# Side-chain replacements in a minibinder against a Listeria BIG2 domain-containing protein

The starting design was a 91-residue minibinder, modelled with its second and third helices against a BIG2 domain-containing protein from Listeria monocytogenes.

Target sequence: MEPTSVTVDSASKTVKVGETIKITAGVLPSGAPQDVTFTSSDEAKATVANDGTLTGVAKTTSAITVKVKTVSKPSIFKDVSVTVTDA

Starting binder sequence: SRFERAVRRLVRVLRRMIREDKFDEEAIRRVVRFIVRMQQLLARLGQGSKRARRIRRIPRAAIRIASAMVDGDSPEEIKRAIREFFRVARS

Structure prediction before any mutation:
């Protein structure tokens, strides 16, 4: 069964420099492979670990994107807008 | 350990940056790479362990260096953040 969509707990996230928050993702339908990857569009601003843990590195002037792709079909993804604020 | 090796590698990079007074895009990439590596290693240790809480101070200090460089802070401010990293890494 192939994935048809990625779900996320929020379309946008805000994190302070030096702090971490979690992006929680799921894959539909539930019978499809559930593995996802997280990719930050600018790691100098925010990094994201394989488990969805987002870390603020430097304040943003415009939001950056974390792309959450299914491993089995990378064309199925969801973008999360990320803003980093001063500590 | 992988943790100790990563820290030693960053210390060498930071010393070179101070020596050359050079805080460019490549320097930012190297510090960010360290932060990514450390967060991956910390994820393996579990969030509540006493060891993980103590070790977490090191990438936090590295984040201050990266933030200062990205924000365009003065070389003096960047060097202050680097000296704080050295202090934290020794303790």

On binder helix 2, V32 rested against target loop residues E43 and A44, and V36 against target strand residue T47. On helix 3, I63 lay against target G18 and V57, while S67 and V70 both met target A58. Binder D71 formed a salt bridge with target K59, close to the like charge of target D86.

All structures and binding outcomes here are predictions from modelled interfaces, not measurements. Each variant was built on and compared with the incumbent, the best design up to that point.

## Variant 1: S to M at position 67

With S to M at position 67 in place, the target was predicted to be engaged far worse than by the incumbent. Binder S67 had sat against target A58, and the variant could not be placed reliably on the target. A long methionine probably did not fit so close to this loop. The starting design stayed.

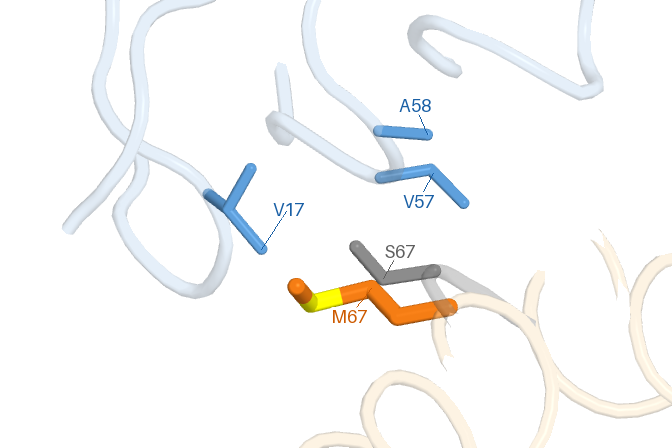
S to M at binder position 67 beside target V17, V57 and A58, with the old side chain gray, the new one orange and target residues blue. Dashes in these pictures mark polar contacts in a single prediction; the discussion ignores those that don't recur across predictions.

## Variant 2: I to L at position 63, D to G at position 71

Replacing I with L at position 63 and D with G at position 71 was expected to lower affinity greatly. No dependable binding arrangement emerged, and neither replacement was kept. Glycine removed the charge that had paired with target K59 and can weaken a helix, while leucine changed the shape offered to target G18 and V57. Either could have been responsible.

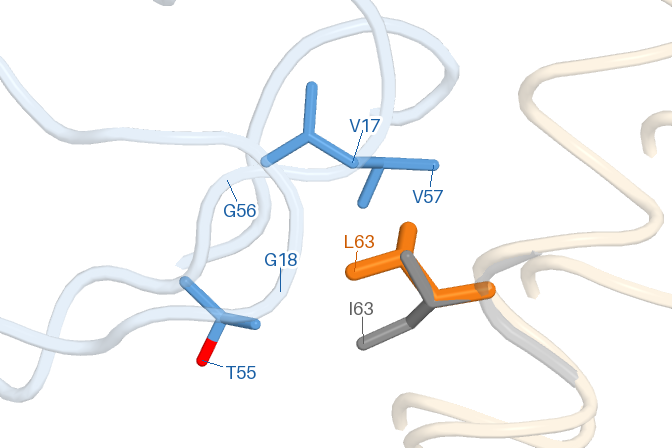
I to L at position 63, overlaid on the earlier pose near target G18, T55 and V57.

## Variant 3: Q to N at position 40

The variant with Q to N at position 40 gave a large predicted affinity gain. Binder Q40, on helix 2, had made no lasting contact, whereas N40 lay against target A49 and hydrogen-bonded to the backbone of target N50. Being one methylene shorter apparently put the amide at a suitable distance from that backbone. Although binder V32 lost target A44, this variant became the incumbent.

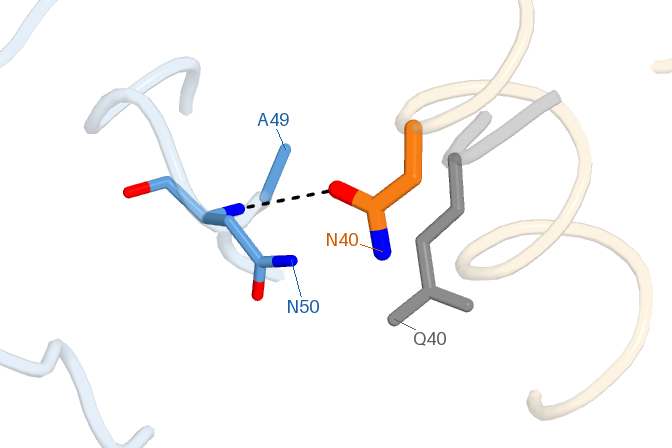
Q to N at position 40, with target A49 and N50.

## Variant 4: V to M at position 36, N to R at position 40

V to M at position 36 with N to R at position 40 rendered the modelled binder far less potent at binding. M36 kept target T47 and also reached target E43, but R40 held neither the contact with target A49 nor the bond to target N50. Binder I63 also lost a contact with target T55. Removal of the asparagine was a plausible cause, though it was not isolated. The incumbent stood.

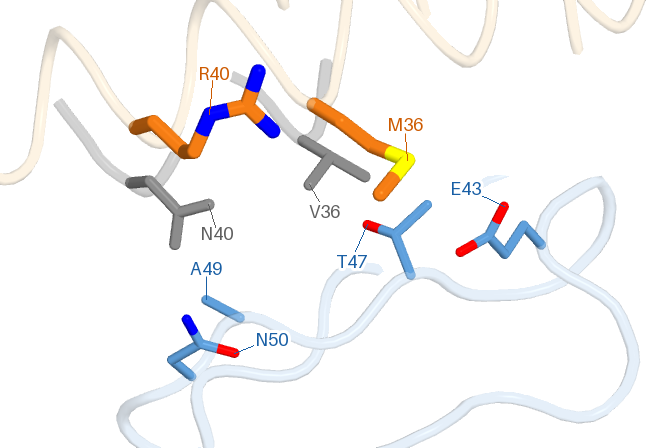
V to M at position 36 and N to R at position 40, with target E43, T47, A49 and N50.

## Variant 5: I to L at position 35, D to Q at position 71

Once I to L at position 35 and D to Q at position 71 were made, predicted recognition deteriorated sharply. Position 35 lost its faint contact with target T47, and neutral Q71 only grazed target A58 and D86, with no salt bridge to target K59. Binder Q39 gained a hydrogen bond to target T55 and V70 reached target A44, but the variant was dropped. The salt bridge may have been worth more than any relief from repulsion by target D86.

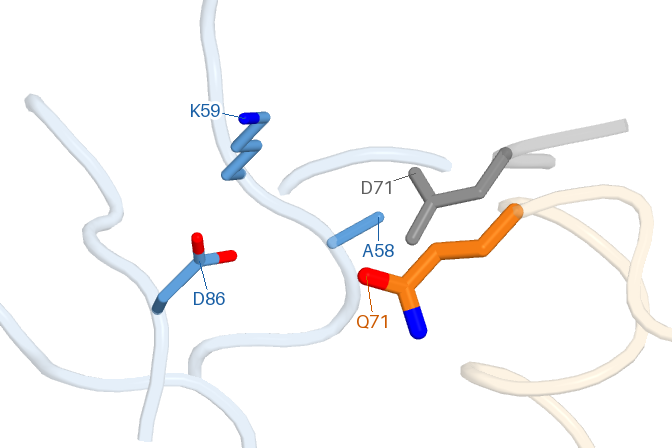
D to Q at position 71, with target A58, K59 and D86.

## Variant 6: L to I at position 41

With L to I at position 41 in place, the modelled target was engaged about as well as by the incumbent. Neither side chain made a persistent target contact, which probably explained why this conservative replacement mattered little. L41 was retained.

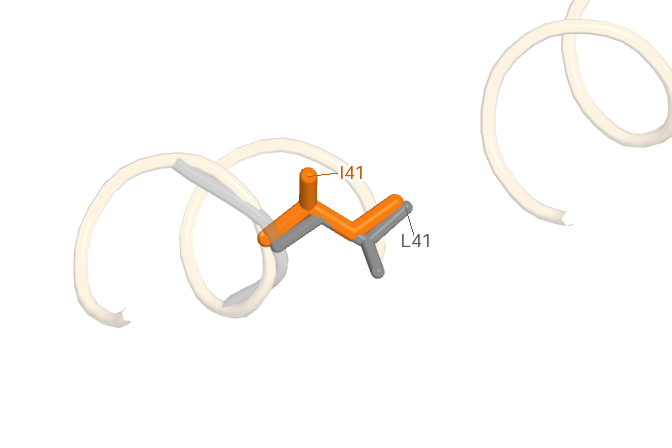
L to I at position 41, with no target residue near enough to draw.

## Variant 7: A to G at position 43, P to Q at position 59

A to G at position 43 and P to Q at position 59 in the binder were expected to raise affinity greatly. G43 only brushed target D51, as alanine had, and Q59 made a glancing contact with target T55. Elsewhere, binder Q39 settled against target A49 and T53, and V70 reached target A44, while N40 lost target A49 and I63 lost target T55.

Removing a proline may have relaxed helix 3, or glycine may have let helix 2 sit differently, but the effects could not be separated. Both replacements were carried forward.

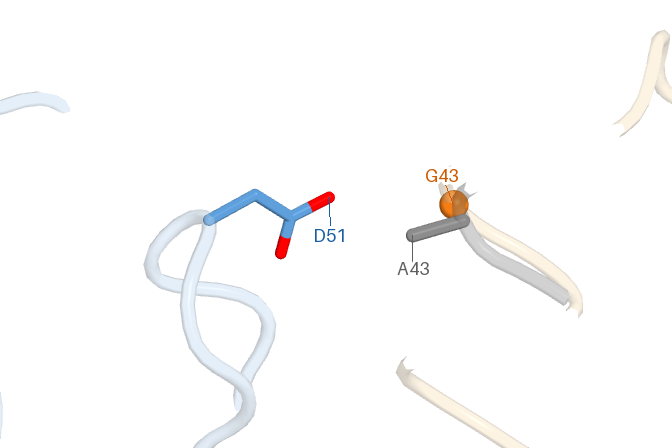
A to G at binder position 43, with target D51.

## Variant 8: V to R at position 36

V to R at position 36 brought a predicted affinity gain. Arginine kept valine's contact with target T47 and added a salt bridge to target E43, and binder N40 regained target A49. The site seemed to suit a side chain with an aliphatic stem to cover the threonine and a positive tip to reach the glutamate. This variant became the incumbent.

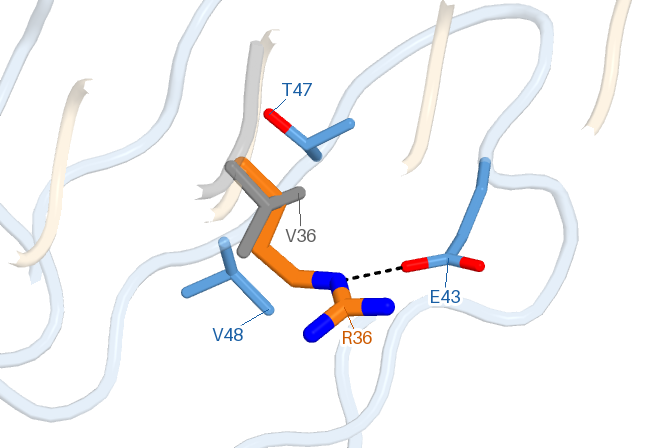
V to R at position 36, with target E43, T47 and V48.

## Variant 9: N to L at position 40, Q to T at position 59

N to L at position 40 with Q to T at position 59 was predicted to make binding far less potent. Neither new residue held a stable contact, and leucine's side chain could not hydrogen-bond to target N50. Binder R36 lost target T47, Q39 traded target A49 and T53 for a hydrogen bond to target T55, and I63 gained target V57. This suggested that helix 2 had slipped without its asparagine, though T59 may have contributed. The pair was discarded.

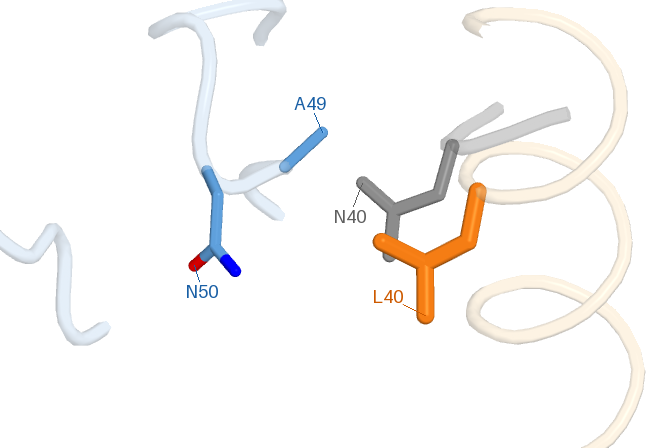
N to L at position 40, with target A49 and N50.

## Variant 10: G to R at position 43

When G to R at binder position 43 was made, computed recognition deteriorated. R43 lay more fully against target D51, and helix 3 gained contacts with target G18, V57 and A58. However, binder Q39 and N40 both lost target A49, and the hydrogen bond to target N50 disappeared. The bulky arginine probably propped this end of helix 2 away from the surface. G43 stayed.

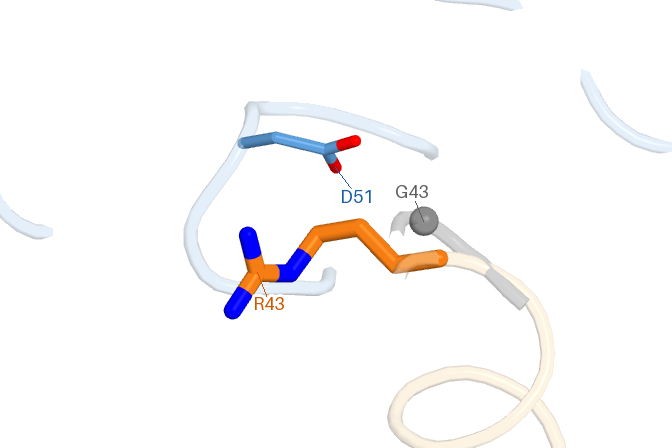
G to R at binder position 43, with target D51.

## Variant 11: V to A at position 32

With V to A at position 32, predicted engagement of the target roughly matched the incumbent's. Alanine still met target E43, while binder R36 gained target V48 and I63 gained target V57. Valine's extra bulk thus appeared dispensable, but the incumbent kept V32.

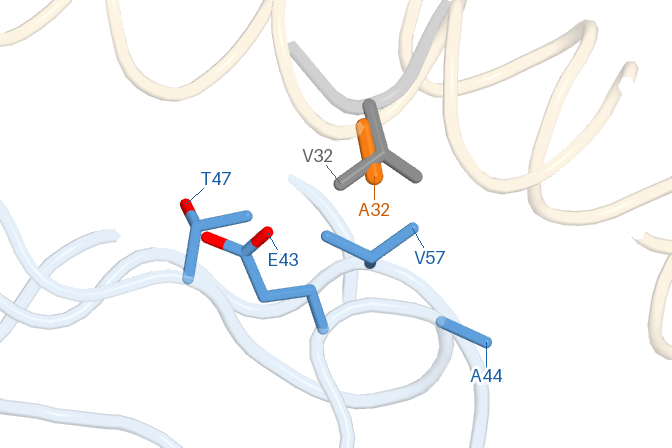
V to A at position 32, with target E43, A44, T47 and V57.

## Variant 12: Q to K at position 39, V to I at position 70

Q to K at position 39 together with V to I at position 70 was expected to lower affinity severely. Binder Q39 had rested on target A49 and T53, and V70 on target A44, K45 and A58. The variant yielded no trustworthy complex and was set aside. Added charge at one site or added bulk at the other could have spoiled the fit.

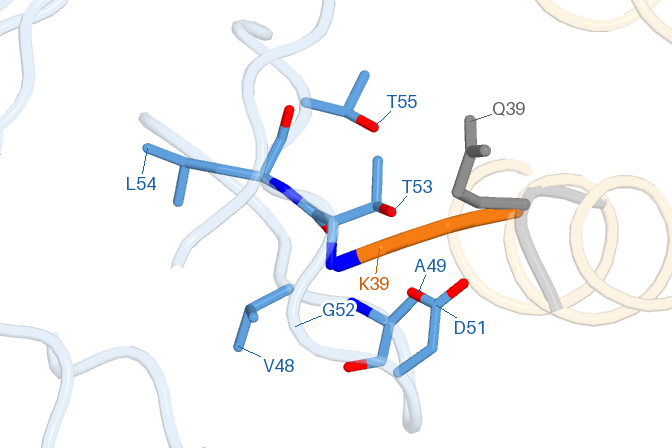
Q to K at position 39, superposed on the earlier pose near target A49, D51, T53 and T55.

## Variant 13: S to D at position 67

S to D at position 67 produced a large predicted affinity loss. In the incumbent, S67 hydrogen-bonded to the backbone of target V57, but with aspartate the binder's placement became uncertain. A larger, charged group was probably hard to bury against this loop. Serine was retained.

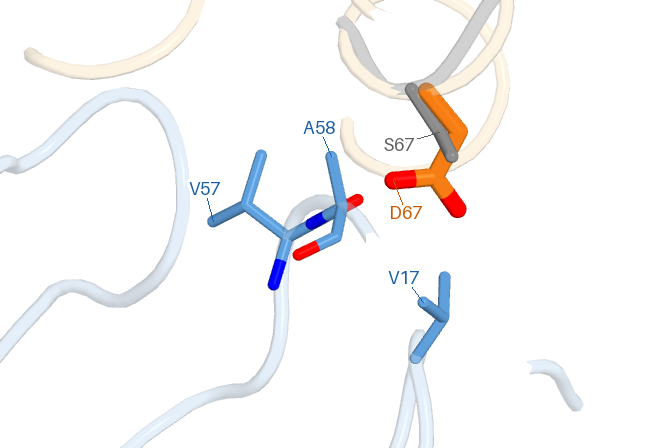
S to D at position 67, overlaid on the earlier pose near target V17, V57 and A58.

## Variant 14: Q to K at position 39

Q to K at position 39 alone left the binder with far lower predicted binding potency. Again no reliable complex formed in the model, so lysine was sufficient for the loss, and the effect of I70 remained unknown. The uncharged patch at target A49 and T53 seemed to accommodate a neutral amide better than a positive charge. Q39 stayed.

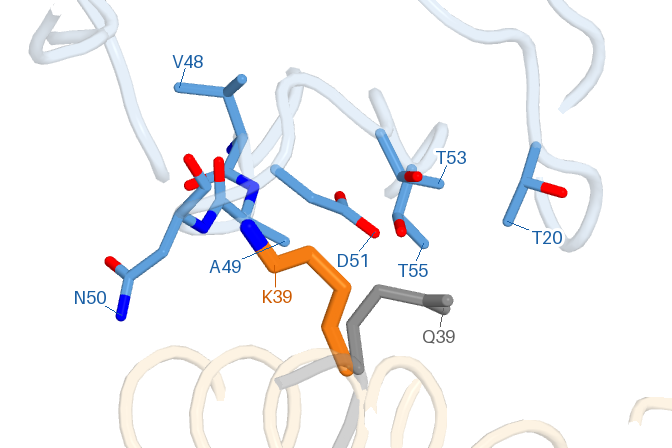
Q to K at position 39, laid onto the earlier pose near target A49, N50, T53 and T55.

## Variant 15: R to Y at position 36, S to T at position 67

After R to Y at position 36 and S to T at position 67, recognition was predicted to deteriorate steeply. The variant had no well-defined position on the target and was not kept. Tyrosine could not supply the salt bridge to target E43, and threonine's extra methyl may have crowded the backbone of target V57. Their separate contributions were unresolved.

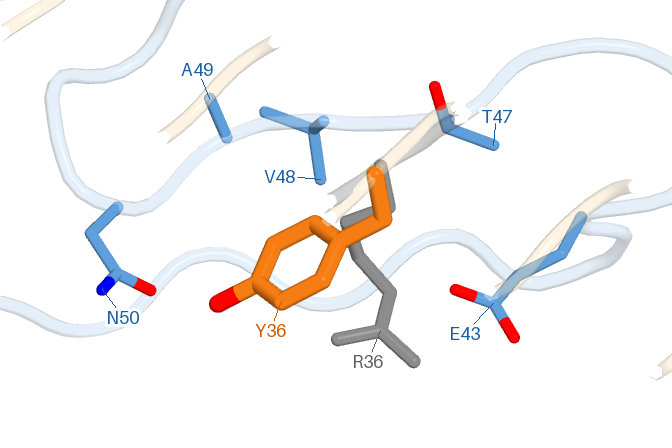
R to Y at position 36, superposed on the earlier pose near target E43, T47 and V48.

## Variant 16: R to Y at position 56

With R to Y at binder position 56 in place, the target was predicted to be engaged worse than by the incumbent. R56 had hydrogen-bonded to the backbone of target G18, which Y56 only skimmed. Binder R60 picked up a bond to that same backbone, so the contacts explained the loss only in part. R56 was retained.

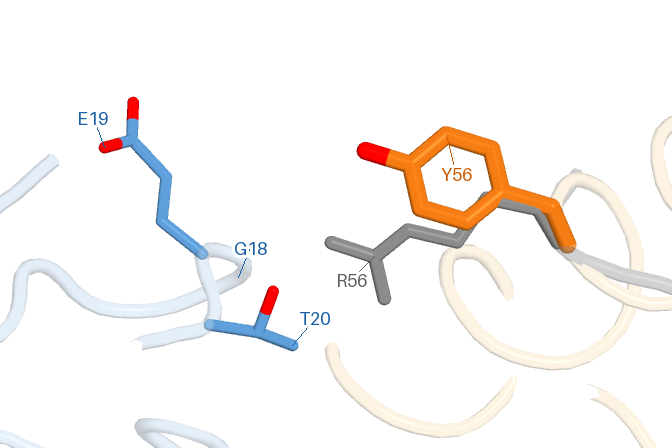
R to Y at binder position 56, with target G18, E19 and T20.

## The final design

The best design overall was variant 8, predicted to bind far better than the start and modelled with a confident interface. It carried V to R at position 36, Q to N at position 40, A to G at position 43 and P to Q at position 59.

Final binder sequence: SRFERAVRRLVRVLRRMIREDKFDEEAIRRVVRFIRRMQNLLGRLGQGSKRARRIRRIQRAAIRIASAMVDGDSPEEIKRAIREFFRVARS

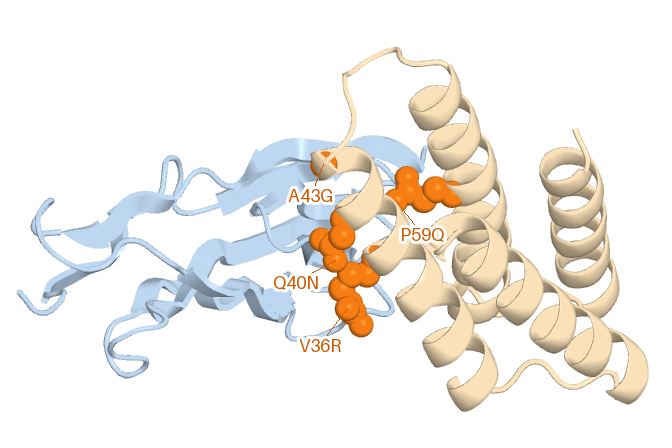
The whole final complex, with the target pale blue, the binder pale orange and side chains that differ from the start as orange spheres.

## What this target wants from a binder

On binder helix 2, the predictions favored arginine at position 36 to span target T47 and E43, neutral glutamine at 39 against target A49 and T53, and the short amide of asparagine at 40 for the backbone of target N50. Position 32 accepted valine or alanine, and position 41 leucine or isoleucine. Binder G43 and, on helix 3, Q59 were favored as a pair.

Along the rest of helix 3, the favored design used R56 and a small S67 to bond to the target backbone at G18 and V57. Its hydrophobic I63 covered target G18, V70 met target A44, K45 and A58, and acidic D71 paired with target K59. Support for these last three binder positions was weaker, since none was changed alone.

The predictions argued against methionine or aspartate at binder position 67, lysine at 39, arginine at 43 and tyrosine at 56, and against the paired replacements that removed N40 or D71. Overall, they favored closely fitted polar side chains that reached the target's backbone, with salt bridges to target E43 and K59 and little bulk where the helices came close to the surface.